# Side-chain swaps in an antibody Fv against a DUF7417 domain-containing protein

The starting design is an antibody Fv that meets its target, a DUF7417 domain-containing protein, mainly through the heavy chain (HC), with help from the light chain (LC).

Target: MTDYDAIGMAEGFVDCPDEETYYKAWQHLIDTGMCWKLQGFFGRAATSMIESGVCTAAKEEKEPLKR

Starting design: VH: QVQLVQSGAEVKKPGSSVKVSCKASGGSISLFQVGWVRQAPGQGLEWVGSVYPMPGITNYARKFQGRVTITADKSSNIAYMELTSLRFEDTAVYYCARLPYYSEFIREYNNKGSKDVWGQGTTVTVSS VL: QSALTQPPSASGSPGQSVTISCTGTYNDDGDIDSISWYQQHAGKVPKLMIFEVDMRPSGVPDRFSGSKSGNTASLTVSGLQAEDEADYYCSSLNDDNDIWVFGGGTKLTVL

Structure prediction before any mutation:
């Protein structure tokens, strides 16, 4: 799923066919961090969806490799 | 294609409440923002509030805060706007609408089609 | 009182151009970068004509155009036609609190 498809479905400009695709769009914005870089609505909505459990927070970066 | 059909006209006394319904067809109400906009006789458009059903976010215009509740029921595919403590100045046509949130990246989309869809309006008259 | 100010009326003859203004009336929180324009014929529901200042939805004629300069957005209707007679509203969304605002509306008369 591209950033543009995810943004378009999340904002309602692109028709979203079902709930599963809607959650995937939001999960994509969360996983890429895009929801925190767009207008404030996206960050507020992402936070609400993480708190309700319908989406999950982005994974932390892996620990640096040992030398 | 999404369509929105609203409940019928209401006549209410001052101090009472009204609950207007907005039924979606051709799509799920939970997958888009439902906004509520009113228009008093001879007056302009005024935003009342909105609900984003899946994120569970509601926003209300400051003048309605404390008097309005906007909800969406996924199982019935109906959104509601309830306005309490009605006054004469609440006499208006109340519209529900699908109103997309336009991101700053909208210019990069090939499809510039509008997704605004409006219900037919519900006349609420507050009269003693 | 609206945070967006429009003239109450505008008029023009067929074939002319008419410009309707929408001016923000507030502090730094009230930037008009996200202005939309709605058309409403008498007795009808509103219809989106312009979004994001100057973007035209599919199916809206290119004689409808939007622009912005400073704290004022403008809707220009060129090649004016009888069917353009309607009320026109600007609208903005405040990015900080998701509050929508409409201007007071402009009645466009085609002479």
């Amino acid at each position: 799923m591209t950033d543009y498809d995810a943004i378009g479905m999340a904002e309602g400009f692109v028709d979203c066919p079902d709930e599963e695709t809607y959650y995937k769009a939001w999960q994509h914005l969360i996983d890429t961090g895009m929801c925190w870089k767009l207008q404030g609505f996206f960050g507020r909505a992402a936070t609400s969806m993480i708190e309700s459990g319908v989406c999950t927070a982005a994974k932390e970066e892996k620990e640096p490799l040992k030398r | 294609q999404v369509q929105l059909v609203q409940s019928g006209a209401e006549v209410k006394k001052p101090g009472s409440s009204v609950k207007v319904s907005c039924k979606a067809s051709g799509g799920s109400i939970s997958l888009f923002q439902v906004g509520w906009v009113r228009q008093a006789p001879g007056q302009g458009l005024e935003w009342v509030g909105s609900v984003y059903p899946m994120p569970g976010i509601t926003n209300y215009a400051r003048k309605f805060q404390g008097r309005v509740t906007i909800t969406a029921d996924k199982s019935s595919n109906i959104a509601y706007m309830e306005l309490t403590s009605l006054r004469f100045e609440d006499t208006a046509v109340y519209y529900c609408a699908r109103l997309p949130y336009y991101s700053e990246f909208i210019r990069e989309y090939n499809n510039k089609g509008s997704k605004d869809v409006w219900g037919q309006g519900t006349t609420v008259t507050v009269s003693s | 009182q609206s945070a967006l100010t429009q003239p109450p009326s505008a008029s023009g003859s067929p074939g002319q151009s008419v410009t309707i203004s929408c001016t923000g009336t507030y502090n730094d929180d009230g930037d008009i970068d996200s202005i939309s324009w709605y058309q409403q014929h008498a007795g009808k529901v509103p219809k989106l004509m312009i979004f994001e200042v100057d973007m035209r939805p599919s199916g809206v004629p290119d004689r409808f155009s939007g622009s912005k300069s400073g704290n004022t957005a403008s809707l220009t209707v060129s090649g004016l036609q009888a069917e353009d007679e309607a009320d026109y509203y600007c609208s903005s969304l405040n990015d900080d609190n998701d509050i929508w605002v409409f201007g007071g509306g402009t009645k466009l008369t085609v002479l």

All structures and binding outcomes here are computed predictions, and none has been measured. Binder residues carry HC or LC, and unprefixed residues are the target's. Numbering runs sequentially along each chain.

CDR-H3 lies across E11, G12 and F13, while HC R98 and HC K115 form salt bridges with D15. CDR-H1 and CDR-H2 cover E19 and Y22, and CDR-H2 extends to the helix bearing F41 and A45. On that helix, R44 pairs with LC D98.

## Round 1: HC L31->I, HC R98->G, HC I106->L

This variant's predicted binding underperforms the starting design, which remains the incumbent, or best design so far. HC G98 gives up arginine's salt bridge to D15 and hydrogen bond to the G12 backbone, a plausible cost. HC I31 trades D18 and E19 for C16, while HC L106 stays against F13.

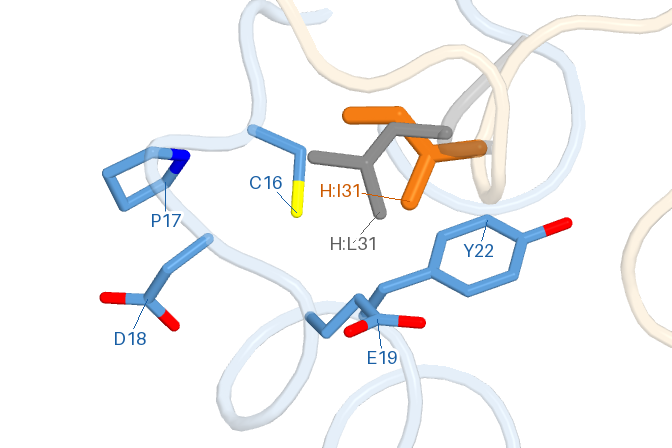
HC L31->I, with the old side chain gray, the new one orange, and target residues including C16, E19 and Y22 blue. These views use one predicted model apiece and draw its polar contacts as dashes; the text follows the consensus of the predictions, so the two can differ.

## Round 2: HC S103->T, HC K115->M

Modelled affinity after these swaps stands far below the incumbent's. HC S103 ordinarily hydrogen-bonds to E11, and HC K115 pairs with D15. Crowding the first site or removing the charge at the second could matter, but the variant cannot be placed reliably enough to tell.

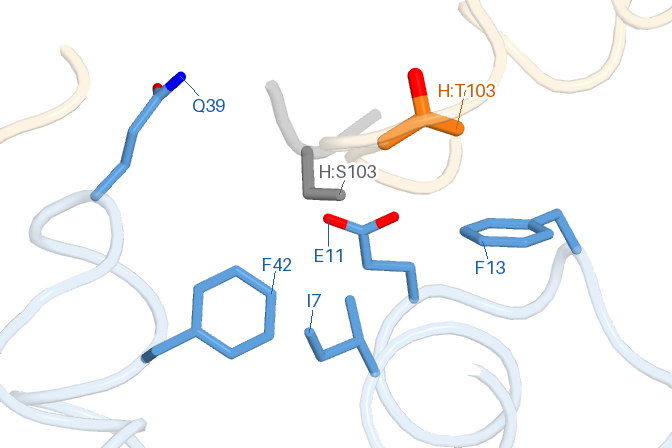
HC S103->T beside E11, Q39 and F42.

## Round 3: HC E104->N, HC F105->Y

The prediction for this pair is a neutral change, so neither swap is kept. HC N104 adds a backbone hydrogen bond to Q39, and HC Y105 extends the ring's contact from L38 to I7 and M34. HC Y101 loses its packing against E11, which may offset those additions.

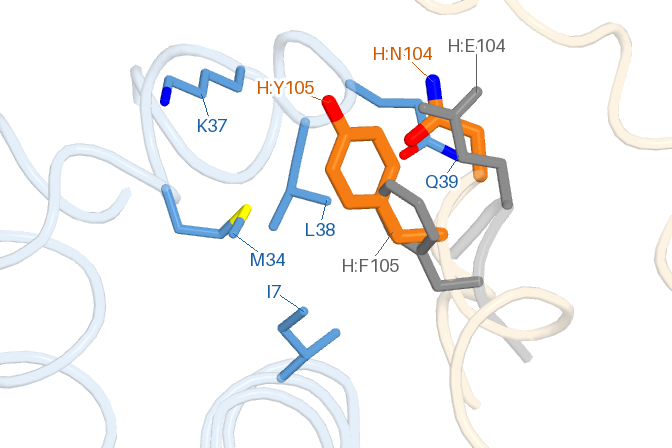
HC F105->Y and HC E104->N near I7, M34, L38 and Q39.

## Round 4: HC P55->R, LC D95->R, LC D98->E

In this mutant, predicted binding is diminished. No dependable pose emerges. In the incumbent, HC P55 sits among Y22, A45 and M49, and both LC aspartates engage R44. Arginine may be a poor match for either a largely nonpolar patch or a positive neighbor.

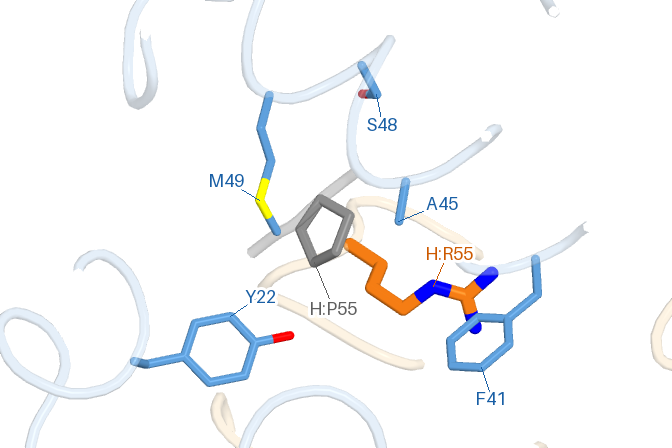
HC P55->R among Y22, A45, S48 and M49.

## Round 5: HC P100->T, HC E108->D, HC K115->M

What these swaps do, in the model, is sharply reduce binding. The original residues contact G12, Y4 and D15, respectively. Losing proline's rigidity along with a salt bridge may unsettle CDR-H3, though the new arrangement is too uncertain to read.

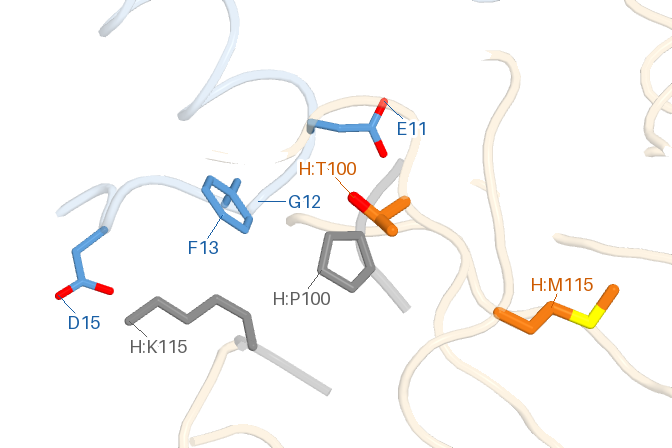
HC P100->T and HC K115->M near G12, F13 and D15.

## Round 6: HC S28->R, HC Y101->R, HC K112->G

The variant's computed binding outperforms the incumbent's, and all three swaps carry forward. HC R28 makes a salt bridge to E19 where serine had no lasting contact, and HC S30 gains a hydrogen bond to the same glutamate. HC R101 keeps the backbone bond to E11 and packing on F41, but leaves Q39 and F42. HC G112 drops only a glancing touch on F13. Added positive charge may suit this acidic surface, though no swap is tested alone.

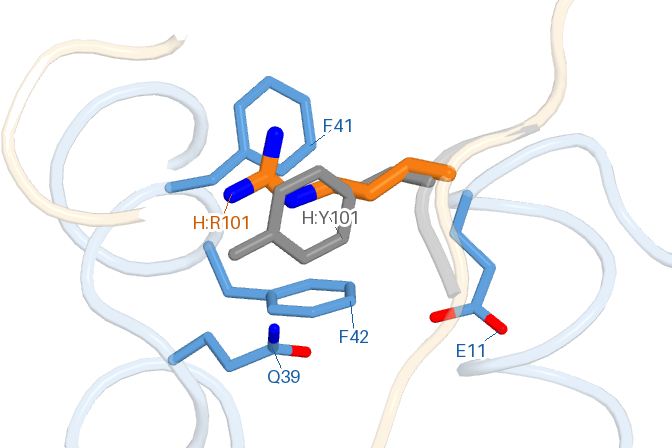
HC Y101->R beside E11, Q39, F41 and F42.

## Round 7: HC P55->L, HC S103->P, HC I106->T

Expected affinity stands level with that of the incumbent, which stays. HC L55 gains Y22, W26 and F41 but loses a backbone bond to S48. HC P103 replaces serine's hydrogen bonds to E11 with packing, while HC R101 gains a salt bridge there. HC T106 still meets F13. The gains and losses may cancel.

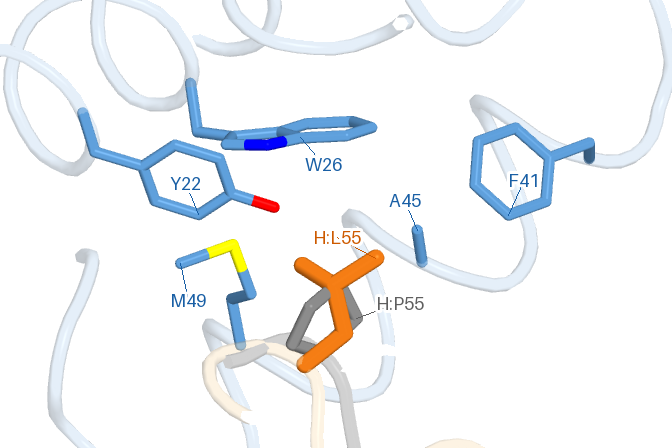
HC P55->L among Y22, W26, F41 and M49.

## Round 8: HC M54->W, HC P55->Y, HC Y109->I

These swaps amount to a predicted setback. HC W54 exchanges Y22 for M49 and V54, HC Y55 hydrogen-bonds to Y22 and W26, and HC I109 keeps Y4. However, HC I57 leaves F41 and A45, and HC K74 loses its salt bridge to E19. Two adjacent large rings may displace their neighbors.

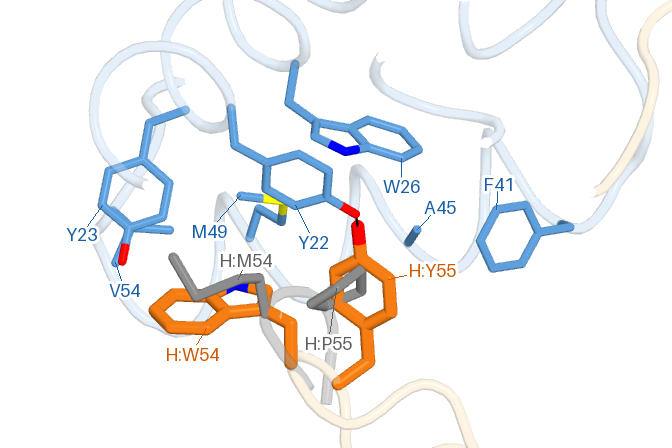
HC P55->Y and HC M54->W near Y22, Y23, W26 and M49.

## Round 9: HC S30->N, HC M54->I, HC I57->M

This mutant shows enhanced binding in the model and becomes the incumbent. HC N30 retains the hydrogen bond to E19, and HC M57 retains F41, R44 and A45. HC I54 stays against Y22 and Y23 and adds a backbone bond to Y22, while HC P55 loses one to S48. Such similar contacts do not clearly explain the gain.

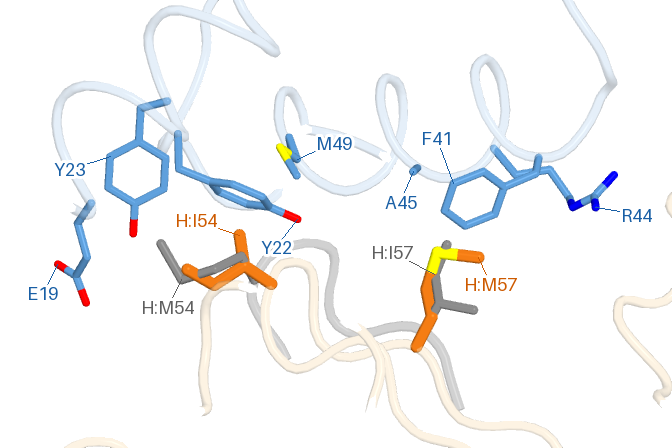
HC M54->I and HC I57->M near Y22, Y23, F41 and A45.

## Round 10: HC P100->V, HC K115->M, LC W100->F

The basic effect here is to reduce predicted binding. HC V100 adds F13 to proline's contact with G12, and neither other position steadily touches the target before or after. The cost may be indirect, since HC Y109 leaves Y4 and LC D95 loses a hydrogen bond to the F41 backbone.

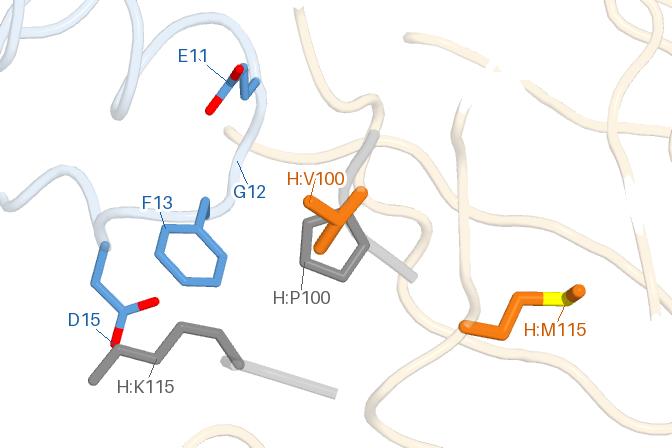
HC P100->V and HC K115->M beside G12, F13 and D15.

## Round 11: HC P100->V, HC F105->N

This variant is predicted to outperform the incumbent in binding, and both swaps are kept. HC V100 again adds F13. HC N105 gives up the ring's packing on M34 and L38, keeps I7, and hydrogen-bonds to E11 and Q39. A small amide plausibly suits those polar partners, although valine may share the credit.

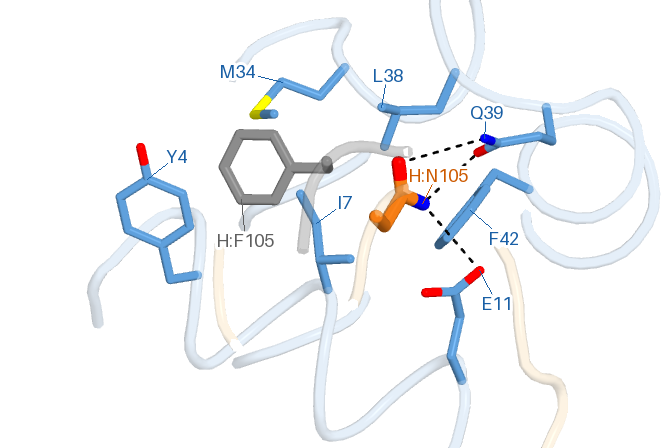
HC F105->N among I7, E11, L38 and Q39.

## Round 12: HC R101->Y, HC N105->Y

Computed affinity after these swaps falls far below the incumbent's. HC Y101 lies against Q39, F41 and F42 without arginine's backbone bond to E11. HC Y105 covers I7, M34 and L38 but forfeits the bonds to E11 and Q39. Both tyrosines were tolerated in earlier designs, so the trouble may be that two positions release E11 together.

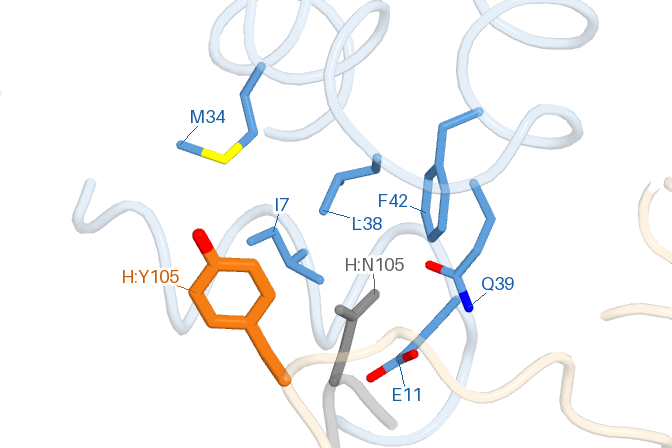
HC N105->Y near E11, M34, L38 and Q39.

## Round 13: HC V100->P, HC R101->K, LC D98->E

In sum, the model predicts a large setback. HC P100 loses F13. HC K101 keeps the backbone bond to E11, but both it and HC N105 stop packing there. LC E98 preserves the R44 salt bridge and adds F41. With charges unchanged, a looser fit around E11 and F13 is a possible cause.

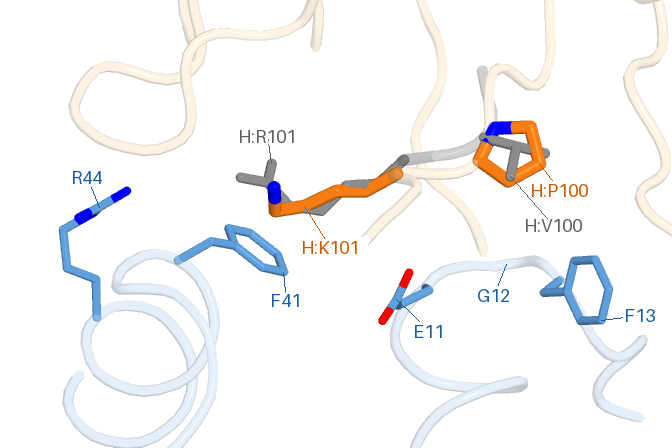
HC R101->K and HC V100->P beside E11, F13 and F41.

## Round 14: HC N30->R, HC I106->W, HC K115->Y

For this mutant, expected binding is greatly diminished. In the incumbent, HC N30 bonds to E19, HC I106 rests on F13, and HC K115 pairs with D15. The bulkier replacements may not fit, but there is no trustworthy structure to show it.

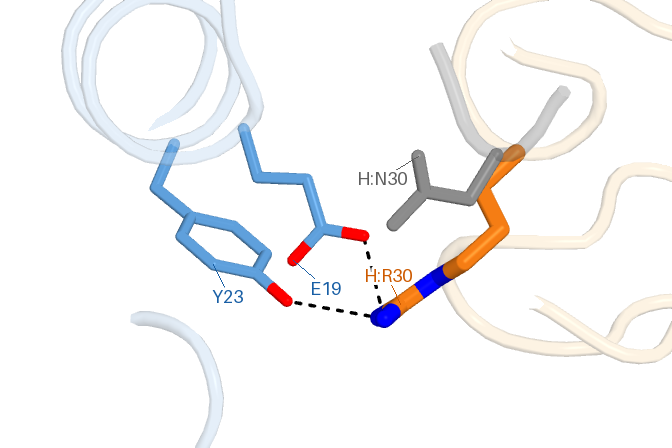
HC N30->R beside E19 and Y23.

## Round 15: HC I106->V, HC E108->P, LC N97->D

These swaps basically leave predicted binding as it was, and the incumbent stays. HC V106 adds Y4 and I7 to its F13 contact, and HC P108 moves from grazing Y4 to meeting F13. Against that, HC N105 loses packing on I7 and E11, perhaps an even trade. LC D97, like the asparagine, only brushes R44.

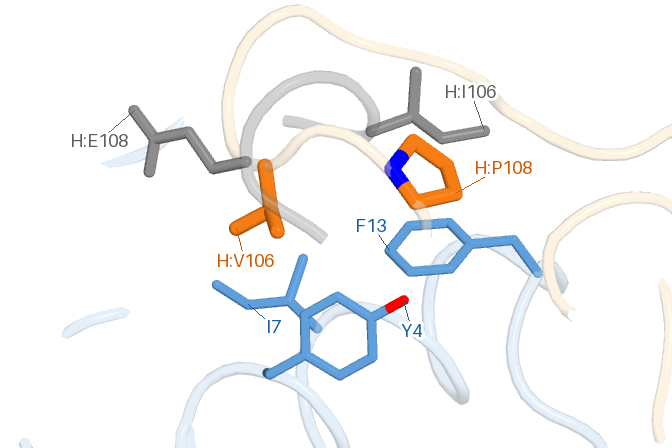
HC I106->V and HC E108->P near Y4, I7 and F13.

## Round 16: HC L31->F, HC P55->N, HC K115->G

The variant's modelled binding underperforms the incumbent's by a wide margin. HC F31 adds C16 to leucine's contacts, and HC N55 gains a hydrogen bond to S48 but leaves M49. HC G115 loses both F13 and the D15 salt bridge. The lost packing and charge pair may outweigh the additions.

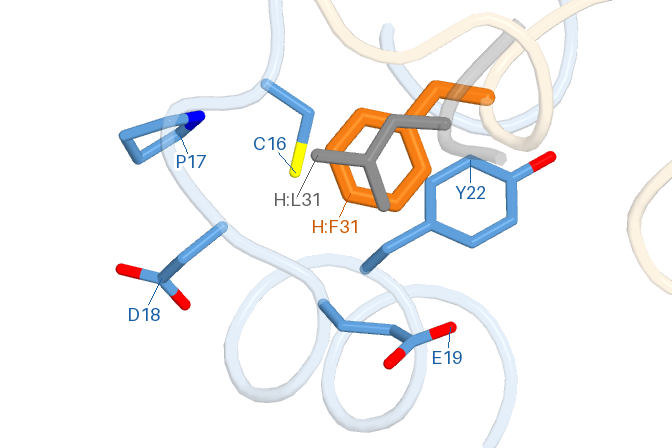
HC L31->F among C16, D18, E19 and Y22.

## Round 17: HC N105->P, LC D95->N, LC D98->F

Predicted affinity stands far below that of the incumbent. HC P105 loses the bonds to E11 and Q39 and merely grazes L38. LC N95 shifts its hydrogen bonding from G40 and R44 to the F41 backbone, and LC F98 trades the R44 salt bridge for packing on F41. Stripping polar partners from two sites is the likely cost.

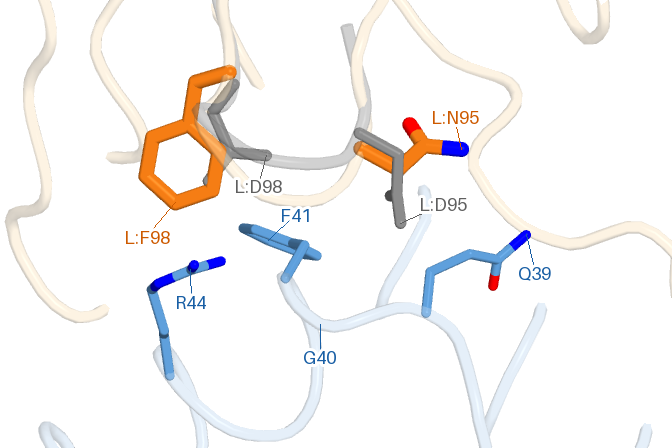
LC D95->N and LC D98->F near Q39, G40, F41 and R44.

## The resulting design

The best design comes from round 11 and is predicted to bind far better than the start. It carries HC S28->R, HC S30->N, HC M54->I, HC I57->M, HC P100->V, HC Y101->R, HC F105->N and HC K112->G.

Final design: VH: QVQLVQSGAEVKKPGSSVKVSCKASGGRINLFQVGWVRQAPGQGLEWVGSVYPIPGMTNYARKFQGRVTITADKSSNIAYMELTSLRFEDTAVYYCARLVRYSENIREYNNGGSKDVWGQGTTVTVSS VL: QSALTQPPSASGSPGQSVTISCTGTYNDDGDIDSISWYQQHAGKVPKLMIFEVDMRPSGVPDRFSGSKSGNTASLTVSGLQAEDEADYYCSSLNDDNDIWVFGGGTKLTVL

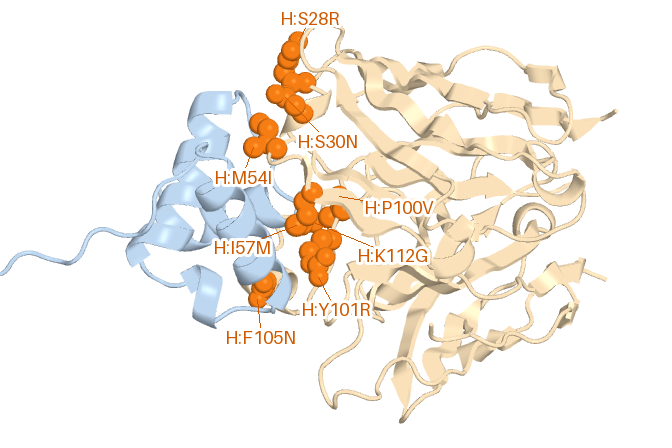
The whole final complex, with the target pale blue, the binder pale orange, and side chains that differ from the start as orange spheres.

## What this target wants

The predictions favor polar partners for the target's charged residues. E11 takes hydrogen bonds from small polar side chains at HC S103 and HC N105, and from the backbone of HC R101. D15 pairs with HC R98 and HC K115, E19 with HC N30 and HC K74, and R44 with the acidic LC D98.

Between these sites, they favor medium-sized nonpolar side chains against the target's rings: HC L31 and HC I54 on Y22, HC M57 on F41, and HC V100 and HC I106 on F13. HC position 106 also tolerates the smaller valine or threonine.

They disfavor paired aromatics at HC 54 and 55 or HC 101 and 105, and every variant that replaces HC R98, HC K115, LC D95 or LC D98 fares worse. Keeping a charge or adding contacts does not guarantee that predicted binding holds. Because swaps always come in groups, each single-position preference remains an inference.